A nanobody against a mycobacterial helix-turn-helix protein, edit by edit

The surface we care about is formed by two helices and the loops beside them. It is a mixed patch: alanine, leucine and valine make greasy ground, while arginine, lysine, aspartate, tyrosine and histidine offer charge and hydrogen bonds. It belongs to a helix-turn-helix domain-containing protein from Mycobacteriaceae, a fold best known for binding DNA. The binder was a nanobody, which meets its target mainly through three loops, CDR1, CDR2 and CDR3. Every structure and every binding effect here was computed, never measured.

Target sequence: MTERHGCNSPDDSDLLTVQEAATTLRVTDRTVQRYIQQGHLKGVRLPGGRLLRVRRADVEALAKAVAL

Starting nanobody: QVQLVESGGGLVQAGDSLRLSCAASGLTSRLLAQGWFRQAPGREREFVASIRVFSDITYGTDSVKGRFAISRDNAKNTMYLQMNSLKPEDTAVYYCAAVGVTSSREYARYWGQGTQVTVSS

The predicted pose of the binder on its target:
Amino acid sequence: MTERHGCNSPDDSDLLTVQEAATTLRVTDRTVQRYIQQGHLKGVRLPGGRLLRVRRADVEALAKAVAL
Amino acid sequence: QVQLVESGGGLVQAGDSLRLSCAASGLTSRLLAQGWFRQAPGREREFVASIRVFSDITYGTDSVKGRFAISRDNAKNTMYLQMNSLKPEDTAVYYCAAVGVTSSREYARYWGQGTQVTVSS
């Protein structure tokens, strides 16, 4: 497993949109929003309160867990 | 925290159909995915099919493509595997599996005890 060189990246580079998370998890945007609502995935709201993000690390952990 | 109970296995002839069910109970509000694996005697357990909870997205192994269909009734927390055009090589113990988030916010995988499917020629 080749590591990515960017371990000191800013926090924004570690955030994914709902759409990017859905692509990674191979589910719909609605399903990602449901995961956040139900506490399966932690949502991060940007300033202004309307933009929803999720941490890349959390999405990757979830993706690994659901890969049966 | 989650119990899985398979049903619907049995002895059938080649070409027959059979539907397996997997009922989930316990902390089911935190289920993320369910799936089926199978194991023939002397062989490793192999993936058959899976479905994401609250999604129409499904996956299936090539050997069952076009013959098996996975579905889920979200209200009943029950997953199904419709098996058509059964072949003797489909003979195996079929195991239900699930992934969920525990009360301590960890991912956990659960297994049922299995149901035998035997397909005679």

Both chains are numbered straight along the sequence shown, not by an antibody scheme. On the target, the helical residues of interest run from T31 to Q38 and from D58 to V66; R26, V27, G39, H40, K42 and L68 lie in loops. The starting nanobody was the first current lead, and its modelled placement was too uncertain to say what any of its residues touched.

Trial 1. The edit was Y107W in CDR3, one aromatic side chain for a larger one. What Y107 touched could not be read reliably. The modelled interface deteriorated, and the current lead stayed as it was. W107 had no dependable contacts either; its extra bulk may have been the cost.

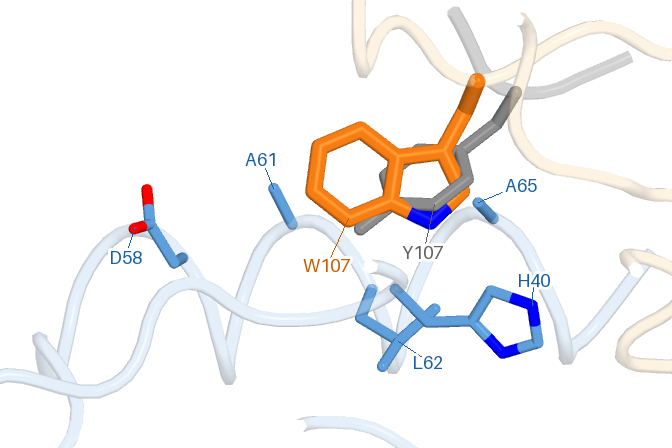
Close-up of the binder's Y107W edit, old side chain gray and new one orange, with target residues H40, D58, A61, L62 and A65 in blue. Each close-up shows one of several predicted models, with close polar atoms joined by dashes; the text counts only contacts that most of the models share.

Trial 2. Three edits came together: R30S in CDR1, R52D in CDR2 and V101M in CDR3. The old contacts were again unknown. With all three in place the modelled interface deteriorated, so none was kept. R52D reversed a charge, but without a reliable placement no single edit can be blamed.

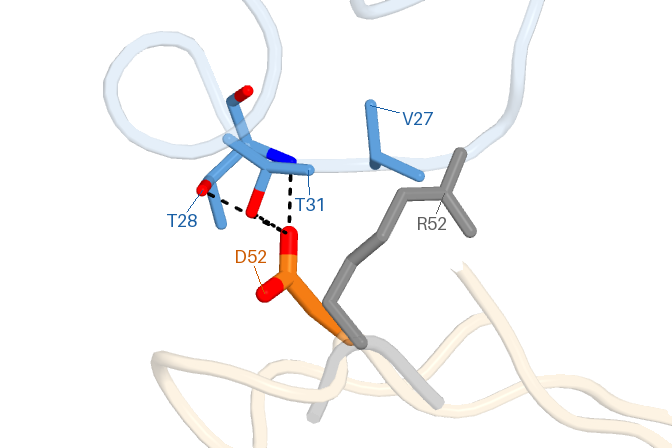
Close-up of the binder's R52D edit, the old binder laid onto the new pose, with target residues V27, T28 and T31.

Trial 3. Next came Y59F in CDR2 with Y107D and R109L in CDR3, all at positions whose contacts were still unclear. Deterioration of the modelled interface followed, and the current lead did not change. Y107D swapped an aromatic ring for a small acid and R109L removed a positive charge; either could have hurt, and the trial cannot separate them.

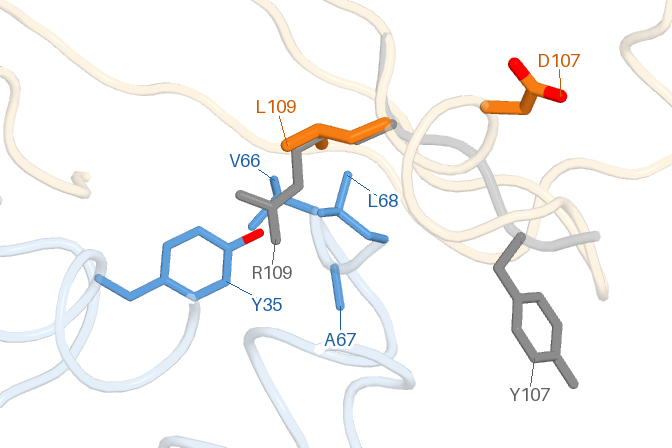
Close-up of the binder's Y107D and R109L edits, the old binder laid onto the new pose, with target residues Y35, V66, A67 and L68.

Trial 4. L31F, in CDR1, replaced one greasy side chain with a larger, aromatic one; L31 had no contact that could be trusted. The modelled interface stayed level, and the edit was not carried forward. F31 showed no dependable contact, which leaves the result unexplained.

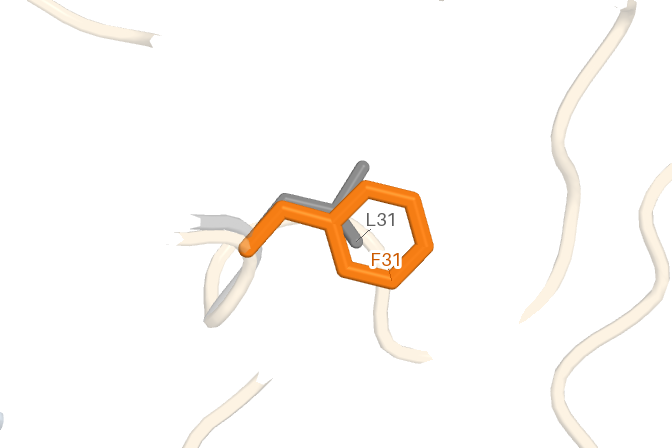
Close-up of the binder's L31F edit, with no target residue close enough to be drawn.

Trial 5. Three CDR1 edits were tried at once: S29F, R30K and Q34N. None of the old residues had a settled partner. The modelled interface deteriorated and the current lead stood. R30K kept its charge and Q34N its polarity, so S29F was the sharpest change in character, though that does not prove it was the cause.

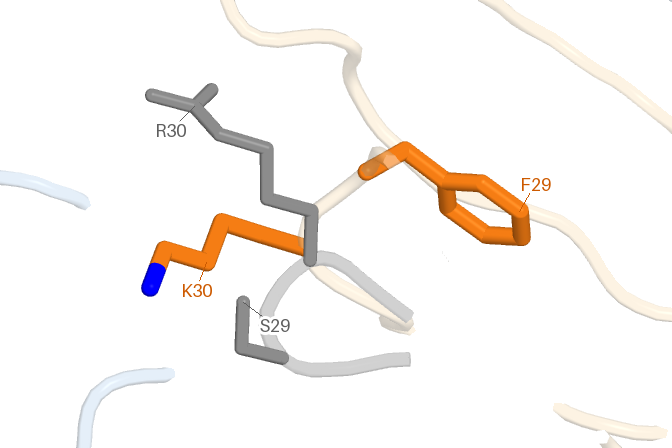
Close-up of the binder's R30K and S29F edits, the old binder laid onto the new pose, with no target residue close enough to be drawn.

Trial 6. Y107I put a branched, greasy side chain where the CDR3 tyrosine had been, its partners still uncertain. Again the modelled interface deteriorated, and Y107 remained. No new contact could be trusted, but isoleucine has no aromatic ring, and that may have mattered.

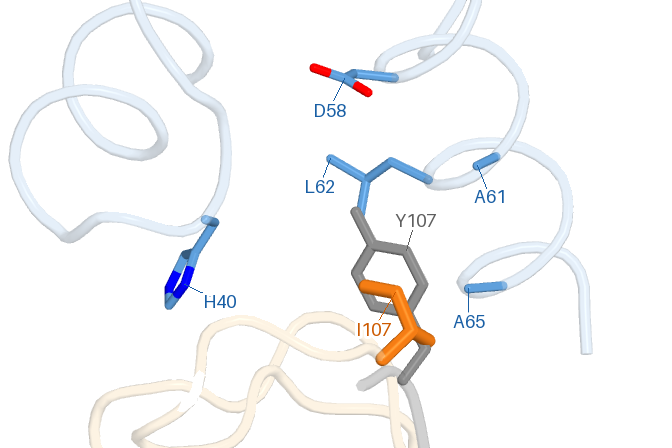
Close-up of the binder's Y107I edit, with target residues H40, D58, A61, L62 and A65.

Trial 7. At the same position, Y107K offered a flexible, positively charged chain in place of a tyrosine whose contacts were unresolved. The modelled interface deteriorated here too, leaving the current lead in place. K107 gained no reliable contact; a charge in place of a ring was probably a poor trade.

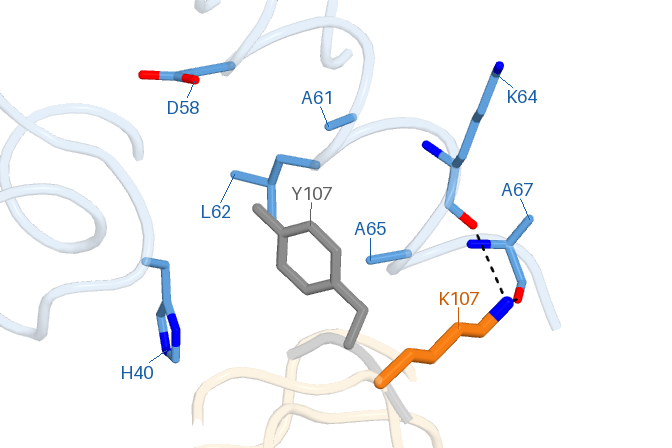
Close-up of the binder's Y107K edit, with target residues H40, D58, A61, L62, K64, A65 and A67.

Trial 8. F54Y and Y59W in CDR2 were joined by V99F in CDR3, with no old contacts to go on. The modelled interface deteriorated, and all three edits were dropped. V99F added the most bulk, which may have been hard to fit, but the trial does not isolate it.

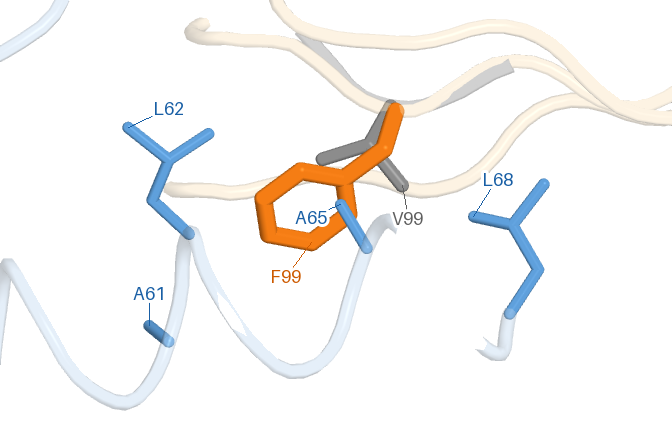
Close-up of the binder's V99F edit, the old binder laid onto the new pose, with target residues A61, L62, A65 and L68.

Trial 9. Three CDR3 edits, R105T, Y107R and R109W, removed two arginines and introduced another, at positions with no readable contacts. The modelled interface deteriorated; the current lead was untouched. So much changed in one loop that no particular cause can be named.

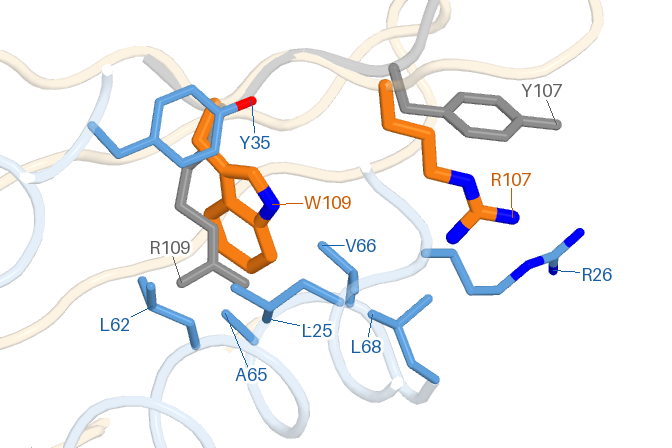
Close-up of the binder's R109W and Y107R edits, the old binder laid onto the new pose, with target residues L25, R26, Y35, L62, A65, V66 and L68.

Trial 10. A33Y, in CDR1, exchanged a very small side chain for a large aromatic one. A33 had no contact that could be stated with confidence. The modelled interface deteriorated, and alanine stayed. Y33 found no trustworthy partner, and its size is the likeliest objection.

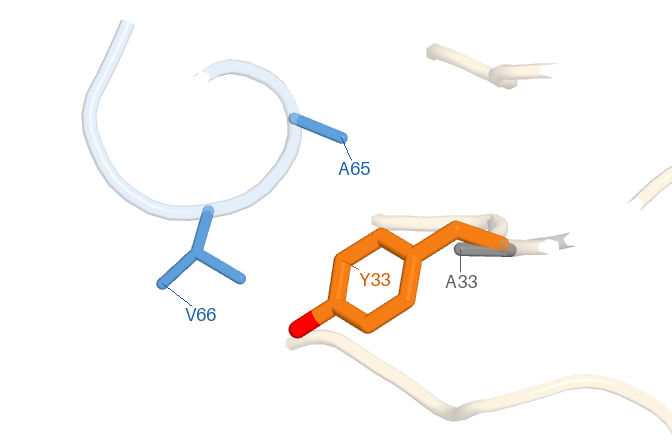
Close-up of the binder's A33Y edit, the old binder laid onto the new pose, with target residues A65 and V66.

Trial 11. V101R, in CDR3, replaced a compact greasy side chain with a long, charged one; V101's partners were unknown. The modelled interface improved, and V101R entered the current lead. The placement now became clear enough to read. R101's side chain hydrogen-bonded to the backbone of the target's Q38 and G39 and to H40, and lay against G39 and H40. Valine's side chain cannot hydrogen-bond, which probably explains much of the gain.

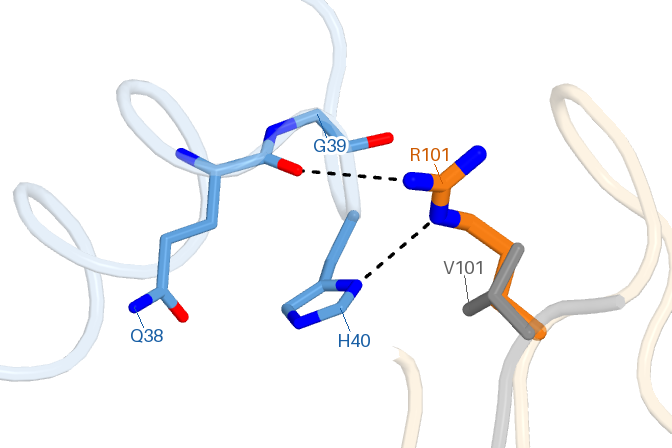
Close-up of the binder's V101R edit, with target residues Q38, G39 and H40.

Trial 12. F54M in CDR2 came with R105G and Y107W in CDR3. F54 had rested on R34; R105 had touched D58 and formed a salt bridge with it; Y107 had hydrogen-bonded to the backbone of H40 and nestled against A61, L62 and A65. The modelled interface held steady, and the current lead was kept. M54 made a backbone hydrogen bond to R34, G105 touched nothing steadily, and W107 kept only L62 and A65. R52 gained V27, while R101 lost G39. Gains and losses may have roughly cancelled.

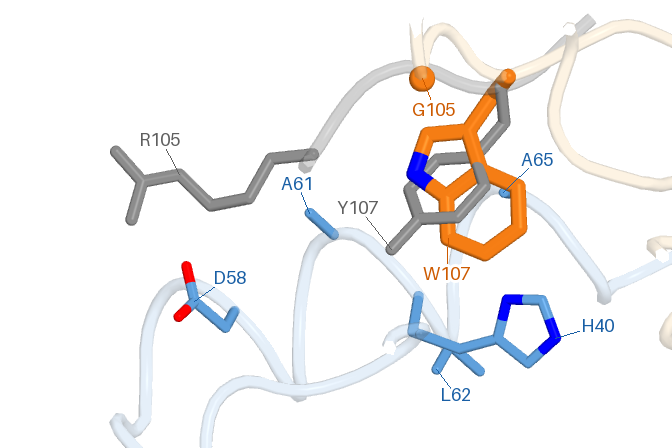
Close-up of the binder's Y107W and R105G edits, with target residues H40, D58, A61, L62 and A65.

Trial 13. The edits were R30S in CDR1, F54I in CDR2 and V99S in CDR3. R30 had only grazed H40, F54 had rested on R34, and V99 had sat against A65 and L68. The modelled interface improved by a large margin, and all three joined V101R in the current lead. S30 still just grazed H40. I54 made a backbone hydrogen bond to R34 and leaned on R34 and Y35; S99's side chain hydrogen-bonded to the backbone of A65, which it also touched. A33 reached L68, and R109 hydrogen-bonded to L68's backbone, while L32, F47 and S50 each lost a greasy contact. Serine's hydroxyl, which valine lacks, may have helped, but the credit is shared.

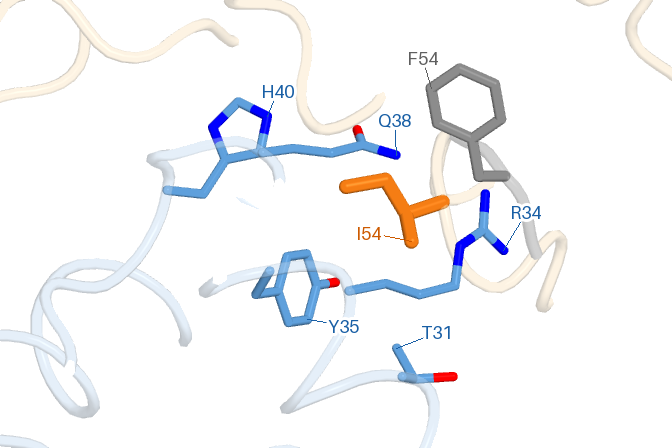
Close-up of the binder's F54I edit, the old binder laid onto the new pose, with target residues T31, R34, Y35, Q38 and H40.

Trial 14. R52E and I54F in CDR2 were paired with Y107F in CDR3. R52 had hydrogen-bonded to the backbone of L25 and touched V66; I54 had held R34 and Y35; Y107 had lain on A61, L62 and A65. The modelled interface deteriorated severely, and the current lead stood. E52 kept V66 but lost the L25 bond, F54 spread further onto Q38 and H40, F107 kept its partners, and S29 gained a backbone hydrogen bond to H40. These contacts do not account for so large a fall.

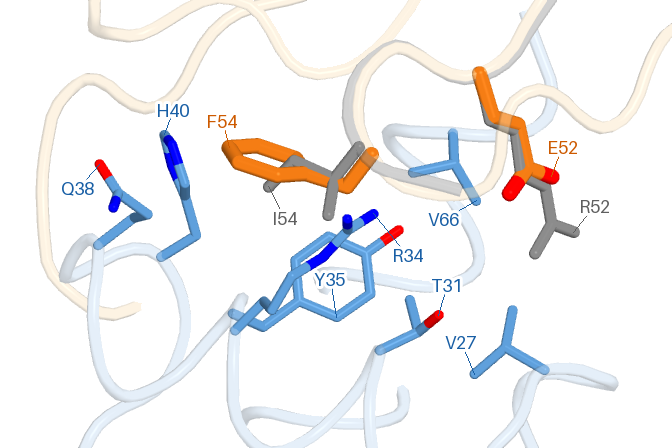
Close-up of the binder's I54F and R52E edits, with target residues V27, T31, R34, Y35, Q38, H40 and V66.

Trial 15. R52D in CDR2 was combined with G100A and Y107F in CDR3. R52 and Y107 had the contacts just described, and G100 had none that held. The modelled interface improved, and all three edits were carried forward. D52 hydrogen-bonded to Y35 and touched Y35 and V66; A100 still met nothing steadily; F107 lay on H40, L62 and A65. L31 gained a backbone hydrogen bond to H40, and L32 reached A65 and V66. The new bond to tyrosine may have contributed, though no edit was tested alone.

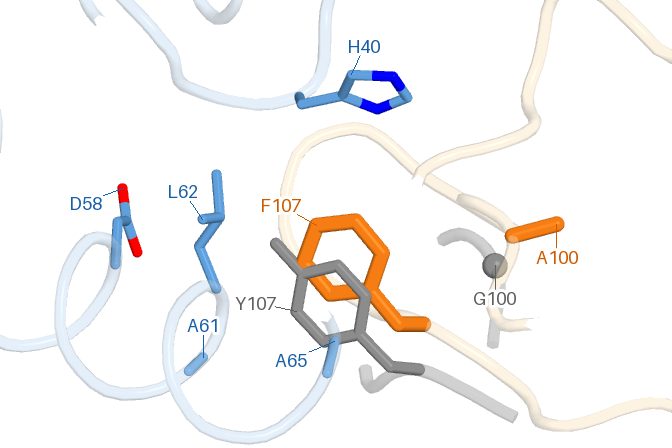
Close-up of the binder's Y107F and G100A edits, with target residues H40, D58, A61, L62 and A65.

Trial 16. Three CDR3 edits followed: A97L, R101Y and R109K. A97 had just brushed L68, R101 had bonded to the backbone of Q38 and G39 while covering G39 and H40, and R109 had bonded to the backbone of L68. The modelled interface deteriorated severely, and the current lead was retained. The placement itself became unreliable, so no new contacts can be given. Disturbing two hydrogen-bonding arginines at once is a plausible cause, but A97L cannot be excluded.

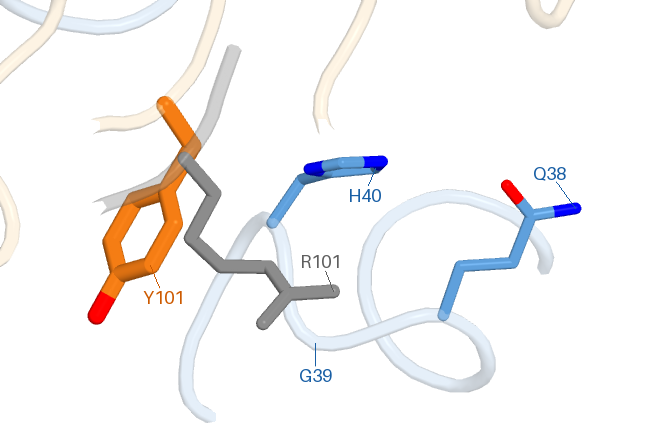
Close-up of the binder's R101Y edit, with target residues Q38, G39 and H40.

Trial 17. S55A, in CDR2, trimmed a hydroxyl from a residue that had rested against T31. The modelled interface was essentially unchanged, and serine stayed. A55 lightly touched V27, T31 and Y35, and R105 no longer sat near the like charge of K42. One small side chain had replaced another, so a small effect is unsurprising.

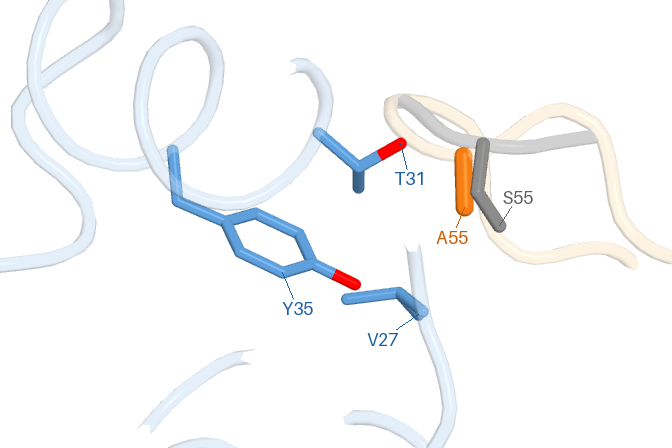
Close-up of the binder's S55A edit, with target residues V27, T31 and Y35.

Trial 18. R105G, in CDR3, removed a whole side chain. R105 had formed a salt bridge with D58 and rested on it, but also sat near K42, another positive charge. The modelled interface neither gained nor lost appreciably, and arginine was kept. G105 made no steady contact. The attraction to D58 may have been largely offset by repulsion from K42.

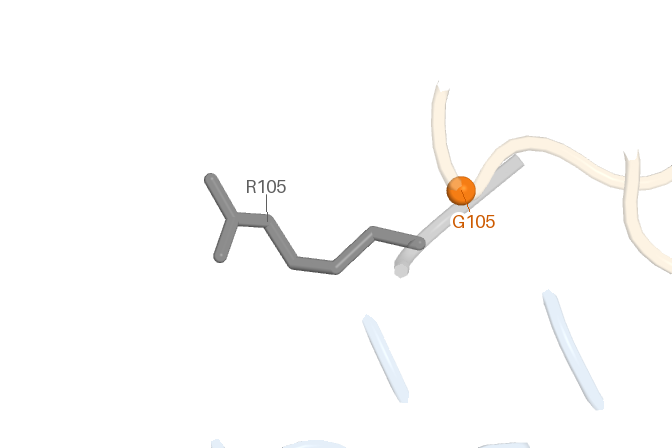
Close-up of the binder's R105G edit, the old binder laid onto the new pose, with no target residue close enough to be drawn.

The overall best was the design from trial 15, carrying R30S, R52D, F54I, V99S, G100A, V101R and Y107F. Its modelled interface was far better than the starting one, and its placement was confident.

Final nanobody: QVQLVESGGGLVQAGDSLRLSCAASGLTSSLLAQGWFRQAPGREREFVASIDVISDITYGTDSVKGRFAISRDNAKNTMYLQMNSLKPEDTAVYYCAASARTSSREFARYWGQGTQVTVSS

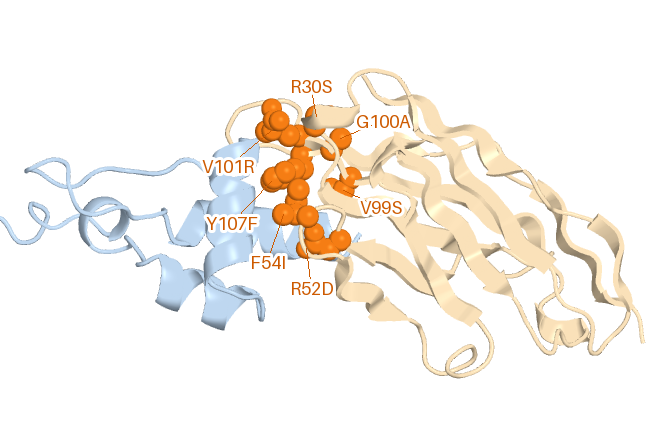
The whole final complex, target pale blue and binder pale orange, with the side chains that differ from the start shown as orange spheres.

What did this target want from a binder? The predictions favored a long, hydrogen-bonding arginine at 101, facing Q38, G39 and H40; this is the clearest lesson, because V101R was tested alone. At 107 they favored an aromatic side chain against H40, L62 and A65. Isoleucine and lysine each lost ground there alone, as did tryptophan in the starting design, while phenylalanine succeeded only in company. Position 33 wanted to stay small, beside V66 and L68, and L32, never edited, covered the greasy ground around L62, A65 and V66.

Other lessons are less certain. Serine at 99, isoleucine at 54 and aspartate at 52 all belonged to successful combinations, facing A65, R34 with Y35, and Y35 with V66 respectively. Yet aspartate at 52 also appeared in a losing set, so its value may depend on its neighbors. R109, bonded to the backbone of L68, was best left alone on present evidence, since every set that replaced it lost ground. Positions 55 and 105 looked tolerant: alanine and glycine, each tested alone, changed little. The predictions advise against bulk at 33, against losing the ring at 107, and against counting on a salt bridge to D58 while K42 sits close by.